Editing a minibinder against a putative Thermoanaerobacterium glycosyltransferase

The target was a putative glycosyltransferase from Thermoanaerobacterium, possibly a single domain of it: MENIKPGQKIEISIGKSNNKYTSKIDDISADGTLLIEAPMHNGHFVPVRIGAKLNITFFNKNGIYTFDGIVINRFLGNISFIQLKRITDIGKLQRRQFFRLEKIMEFKYKISDDSEIMEKGVIKDISGGGFRAKVKKKLEVGTEIICFLNLDDEFEEIAQKCKVIRCNFFEDGYEIAVQYADIEDRLREKIISFIFKEQRKLKRRQINL

Starting binder: QEQSTELETMLRVVARIIREEGDISDEEYREYMELMGMDPDDERLFSFFRSMVRFFMEELEAEAQ

Computed backbone of the complex, before any changes:
Amino acid sequence: MENIKPGQKIEISIGKSNNKYTSKIDDISADGTLLIEAPMHNGHFVPVRIGAKLNITFFNKNGIYTFDGIVINRFLGNISFIQLKRITDIGKLQRRQFFRLEKIMEFKYKISDDSEIMEKGVIKDISGGGFRAKVKKKLEVGTEIICFLNLDDEFEEIAQKCKVIRCNFFEDGYEIAVQYADIEDRLREKIISFIFKEQRKLKRRQINL
Amino acid sequence: QEQSTELETMLRVVARIIREEGDISDEEYREYMELMGMDPDDERLFSFFRSMVRFFMEELEAEAQ
Repeated sequence: MENIKPGQKIEISIGKSNNKYTSKIDDISADGTLLIEAPMHNGHFVPVRIGAKLNITFFNKNGIYTFDGIVINRFLGNISFIQLKRITDIGKLQRRQFFRLEKIMEFKYKISDDSEIMEKGVIKDISGGGFRAKVKKKLEVGTEIICFLNLDDEFEEIAQKCKVIRCNFFEDGYEIAVQYADIEDRLREKIISFIFKEQRKLKRRQINL
Repeated sequence: QEQSTELETMLRVVARIIREEGDISDEEYREYMELMGMDPDDERLFSFFRSMVRFFMEELEAEAQ
């Protein structure tokens, strides 16, 4: 199933207990049976008996999901595992959402690495996945552009390849939406960190007024 | 496995904030949930969010040796 993969981080709840544990899915058998790292607490394996009902929560690119399973086996070793049979459908707790910061920011772009023409535009909102902006010239959907962003710190200018996913005539120009293409984890972290910092500033001003 | 999801990246950012600025309250966790578009009053999502942030904090500690 696309919803579960080896290596996924999970939260485990045992029965009706308030105790929560973290673990990873190690393997998924052809019949859908899961092999899960045995949860630990304070250096000791959490006692999970065969026949125990577990609630599993995990996330992927599409959202946050949950299901129940029953422990059918245990394997002790240097790394201990439990074998879990799923007994419910996988339910969705949270749909994927792109939270966005509404912030007016100037940016620059060019249509290719070989272009010497640097165009200007104005970002209207920005997220960890892309941004919405106003530009003067039409950009065809599917066009890749190199965008140059100045975040609010003493950062050097960020250069990021983006793909135009929407372009509509609006007033005296065009409104575009772009997605980051092949963005490196460290750069996405910088953008998201900027978004959190700015949103926290706005919230603190509202509370202090 | 080389590209993080947006949610994974957000969780890593929160974990890094806690490491640098200290542990945060339950109310602060709920505020970060709101920033991520989650219902801050959903107790199942709250529990999961806390668990995942803690998971990534442990990863940060392991990488630091």

All structures and effects on binding here are computed estimates, not measurements.

1. The takeaway for T9W with V13T was that predicted binding held about steady. In the binder's first helix, W9 kept threonine's contacts with target R188, E189 and I192 and also reached D185. Binder T13 stayed on target I192 and F196 but swapped E189 for S193. Binder S4 lost its hydrogen bonds to target D185, so gains and losses may have cancelled. The starting sequence remained the baseline.

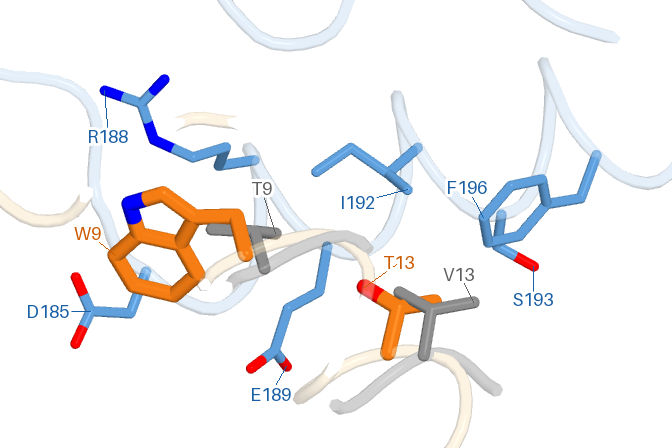
T9W and V13T by target D185, R188, E189, I192, S193 and F196, with old side chains gray, new ones orange and target residues blue. Here and below, any dashes link polar atoms that lie close in one sampled model; the discussion ignores those that don't recur across predictions.

2. With S51R and E58D, the complex was predicted to form less readily, and neither edit was kept. In helix 3, binder S51 had hydrogen-bonded to target E11, while binder E58 had no consistent partner. Arginine can pair with glutamate, but it may have been too long for a site that suited serine. The variant could not be placed reliably, so this remained a guess.

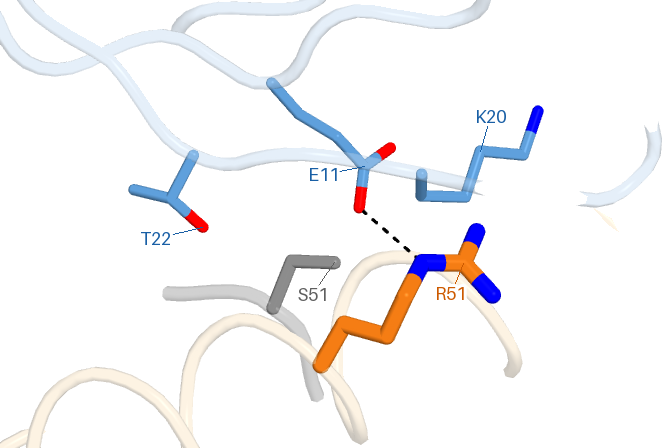
S51R near target E11, K20 and T22.

3. The design carrying E8V and R44H was classed as reducing predicted affinity. Binder V8 lay against target F59, as the glutamate had. In helix 3, H44 kept arginine's contact with target L93, touched T66 and hydrogen-bonded to T57. Those local changes did not explain the drop, although elsewhere binder E6 lost its hydrogen bond to the backbone of target G128. The baseline stood.

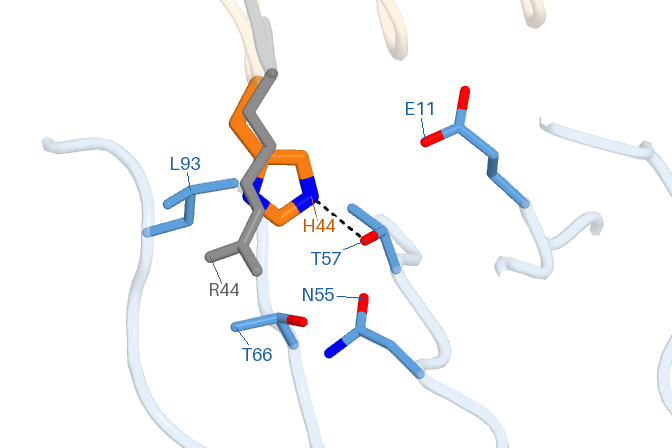
R44H among target E11, N55, T57, T66 and L93.

4. With F55D and F56W, modelled engagement of the target waned. In helix 3, binder F55 had covered target K9, T22, S23 and K24, whereas the short, charged aspartate only grazed K9. Binder F56 had rested on target K9 and F59, but the bulkier tryptophan found no lasting contact. Giving up both sets of contacts probably cost too much buried surface, and the edits were dropped.

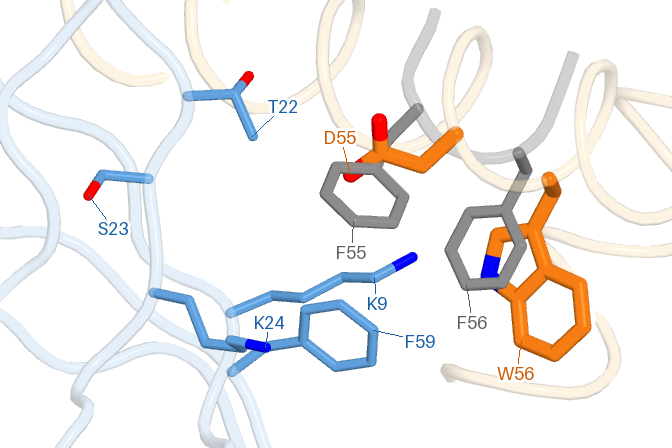
F55D and F56W beside target K9, T22, S23, K24 and F59.

5. Against the baseline, R44Q with F55L likely won on predicted binding. Binder R44 had simply leaned on target L93. Glutamine kept that contact, settled against T66 and hydrogen-bonded to target N55 and T66, as suits an amide that can both donate and accept. Binder L55 touched only target K9, a smaller footprint than phenylalanine's. The new hydrogen bonds were a plausible cause, but neither edit was tested alone. Both entered the baseline.

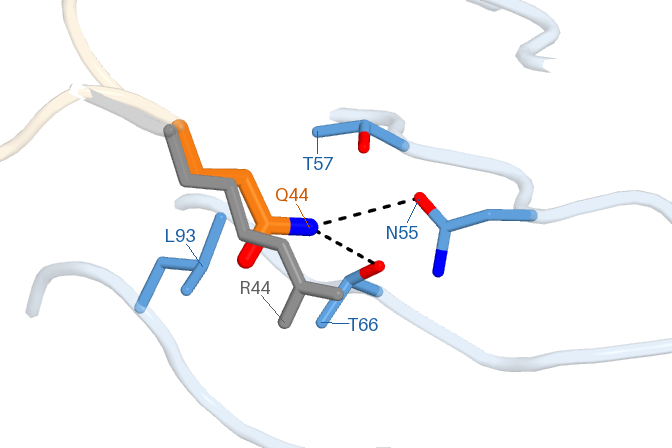
R44Q with target N55, T57, T66 and L93.

6. Per the model, E8H with S51G probably impaired recognition of the target. Binder H8 still met target F59, but G51 lost serine's hydrogen bond to target E11 and merely brushed T22. Glycine has no hydroxyl and tends to loosen helices, either of which could have mattered. The pair was discarded.

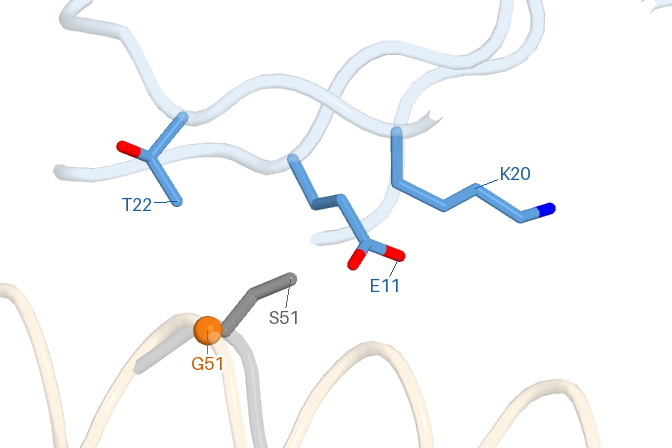
S51G near target E11, K20 and T22.

7. For Q44I with F48I, the upshot was that predicted binding deteriorated sharply. Binder I44 could not make glutamine's hydrogen bonds to target N55 and T66, and sat by target K20 instead. Nearby in helix 3, F48 had spanned target E11, T57, F58, F59 and I64, of which isoleucine retained only T57 and F59. The whole binder shifted, suggesting that the amide and the broad ring had helped seat it on the target's strands. Both were retained in the baseline.

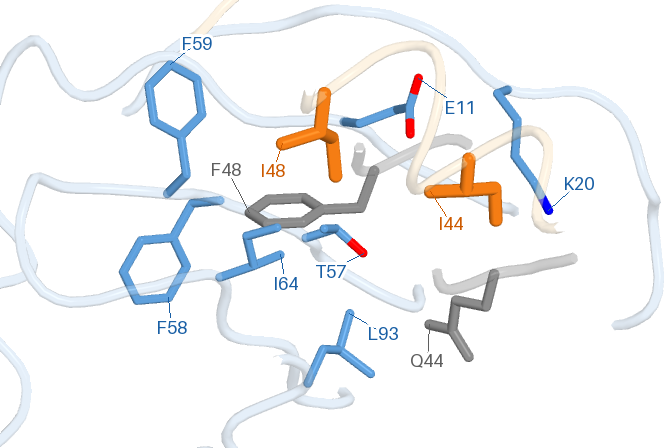
F48I and Q44I among target E11, K20, T57, F58, F59, I64 and L93.

8. Once the binder took on L7E and E8M, its complex was expected to form far less readily. In helix 1, L7 had nestled against target F59 and I64, while glutamate reached only I64. Binder M8 preserved the contact with target F59. Putting a charge against this hydrophobic patch seemed the likelier problem, though the pairing left that open. Neither edit went forward.

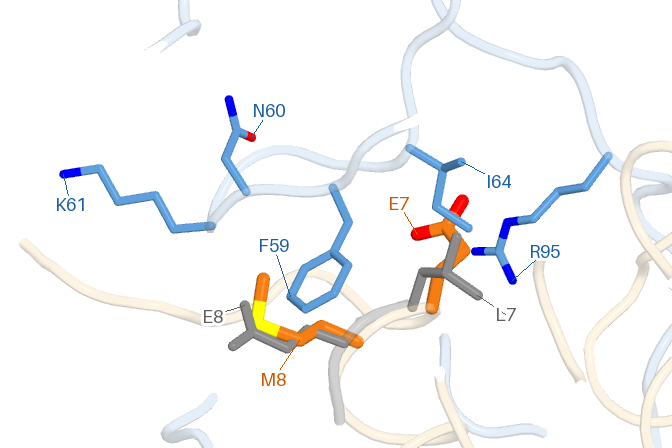
L7E and E8M by target F59, N60, K61, I64 and R95.

9. The E2D and L11Q design fell into the strongly affinity-reducing class, as predicted by the model, and was set aside. Binder E2, in the opening loop, had held no stable contact, whereas L11 in helix 1 had pressed on target F59. No trustworthy arrangement emerged for the variant. By inference, a polar amide was a poor substitute for leucine beside that aromatic ring.

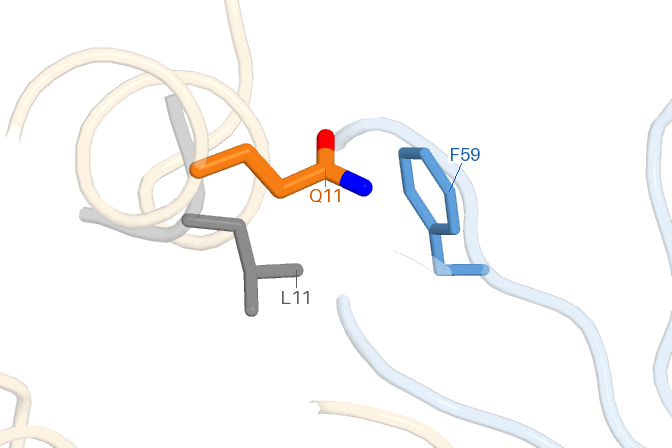
L11Q next to target F59.

10. For the E8Y and L11P variant, computed engagement of the target fell steeply. Both original residues had touched target F59, and the new complex was too uncertain to read contacts from. Proline lacks the backbone NH that a helix needs, so it may have distorted helix 1 as well as removing leucine's packing. The baseline was unchanged.

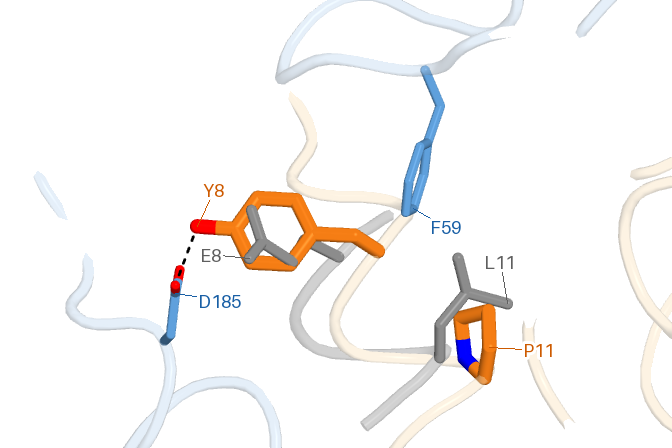
E8Y and L11P with target F59 and D185.

11. T5A with L55M likely lost to the baseline on predicted binding. Binder A5 gave up threonine's contact with target K61, and the neighbouring binder residues Q3 and S4 lost hydrogen bonds to target I183 and D185. Binder M55 reached beyond target K9 to T22 and K24. That wider reach apparently did not offset the loosening near the start of helix 1, and both edits were dropped.

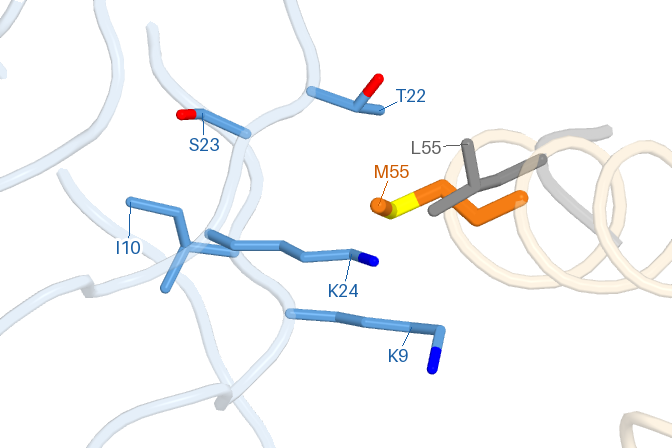
L55M beside target K9, I10, T22, S23 and K24.

12. According to the model, T9A with F56Y probably enhanced recognition of the target. Binder A9 kept target R188 but let go of E189 and I192, while Y56 rested on target K9 as phenylalanine had. These contacts alone did not explain the gain. Elsewhere, binder R12 met target E189, binder Y32 met target F196, and binder E31 replaced E34 in a salt bridge to target K203, perhaps reflecting a small resettling of the helices. Both edits joined the baseline.

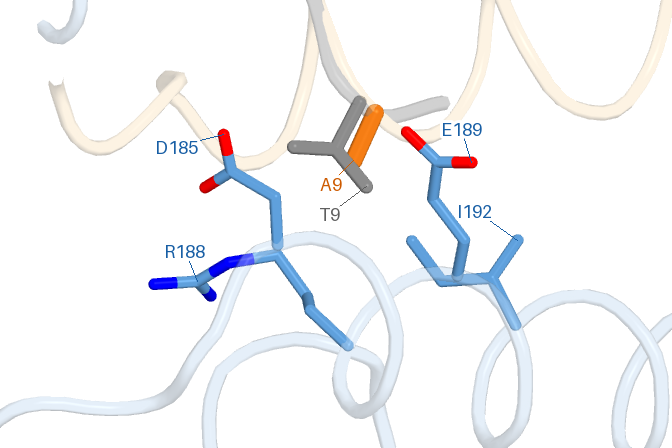
T9A by target D185, R188, E189 and I192.

13. The verdict on V13M with Q44E was that predicted binding deteriorated. Binder V13 had fitted among target E189, I192, S193 and F196, but the longer methionine touched only I192 and S193. Binder E44 stayed on target L93 yet lost the hydrogen bond to T66, possibly because a carboxylate cannot donate one as an amide can. Either change could have been responsible, and neither was kept.

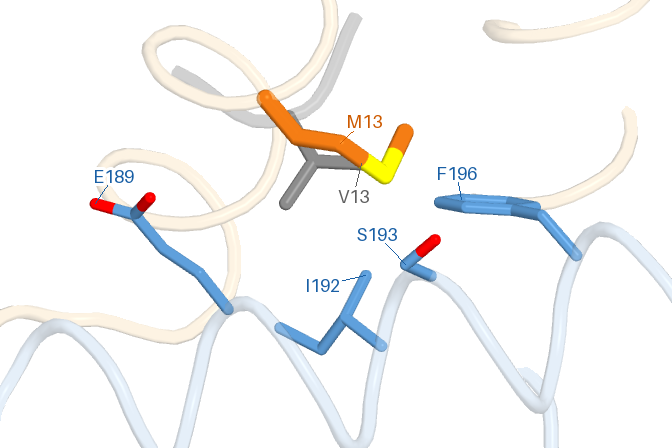
V13M among target E189, I192, S193 and F196.

14. Given E31M and L45R, the binder was predicted to form its complex much less readily. In helix 2, M31 traded a salt bridge to target K203 for packing along Q199, R200 and K203. In helix 3, L45 had touched target I64 and L93, while arginine kept only L93, and the adjacent binder Q44 lost its hydrogen bond to target T66. A lost ion pair and a charge on a nonpolar surface were both plausible costs. The baseline stayed as it was.

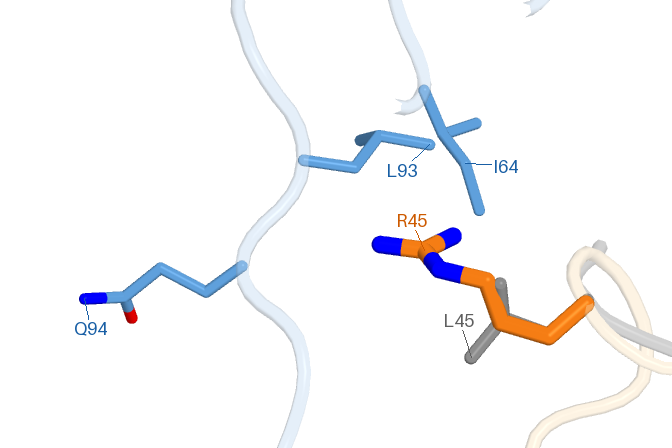
L45R near target I64, L93 and Q94.

15. Set against the baseline, E28L with Y32F likely came out ahead on predicted binding. In helix 2, E28 had lacked a regular partner, and leucine only skimmed target R200. Binder F32 kept tyrosine's contact with target F196 and added R200. Binder V14 and I17 also closed on target F196, and binder M10 moved from target F98 to F99. Removing the hydroxyl may have let this hydrophobic cluster tighten, though leucine's preference for helices could also have helped. Both edits were kept.

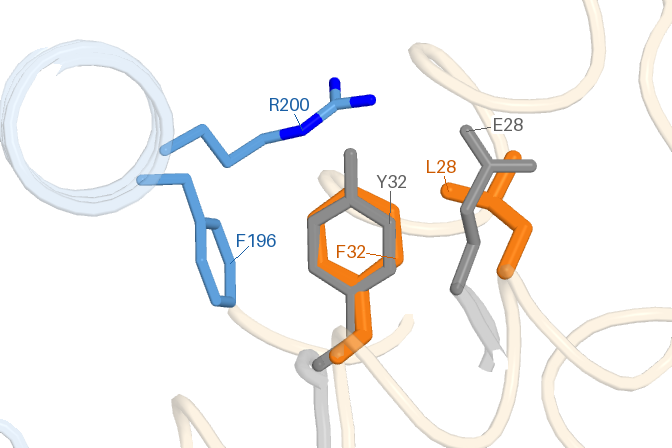
Y32F and E28L beside target F196 and R200.

The best design combined T9A, E28L, Y32F, R44Q, F55L and F56Y. It was predicted to bind far better than the start, with a confidently modelled interface.

Final binder: QEQSTELEAMLRVVARIIREEGDISDELYREFMELMGMDPDDEQLFSFFRSMVRLYMEELEAEAQ

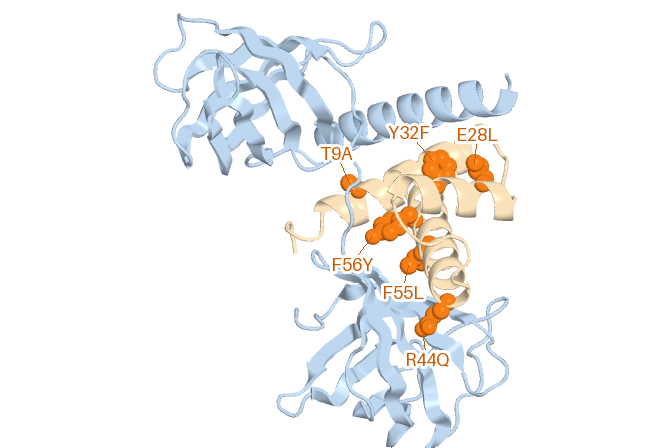
The whole final complex, with the target pale blue, the binder pale orange and side chains that differ from the start as orange spheres.

For this target, the predictions favored covering two hydrophobic patches. Around target F59 and I64, that meant leucines at binder positions 7, 11 and 45, an aromatic ring at 48 and methionine at 52. Around target I192 and F196, it meant a compact valine at binder position 13 and phenylalanine at 32, supported by binder M10, V14, I17, L35 and M36. Alanine sufficed at position 9, as did leucine and tyrosine at 55 and 56 against target K9.

The favored polar contacts were a neutral amide at binder position 44 for target N55 and T66, and serines at 47 and 51 for target E11. Salt bridges completed the interface, with binder R12 and R16 facing target E189, and binder glutamates facing target K9, R96, R200 and K203.

The predictions disfavored designs with charged or polar replacements for those three leucines, proline in helix 1, isoleucine at 44 and 48, or arginine or glycine at 51. Every design that replaced binder E8 also lost ground. Because all edits came in pairs, these preferences for single positions remain inferences.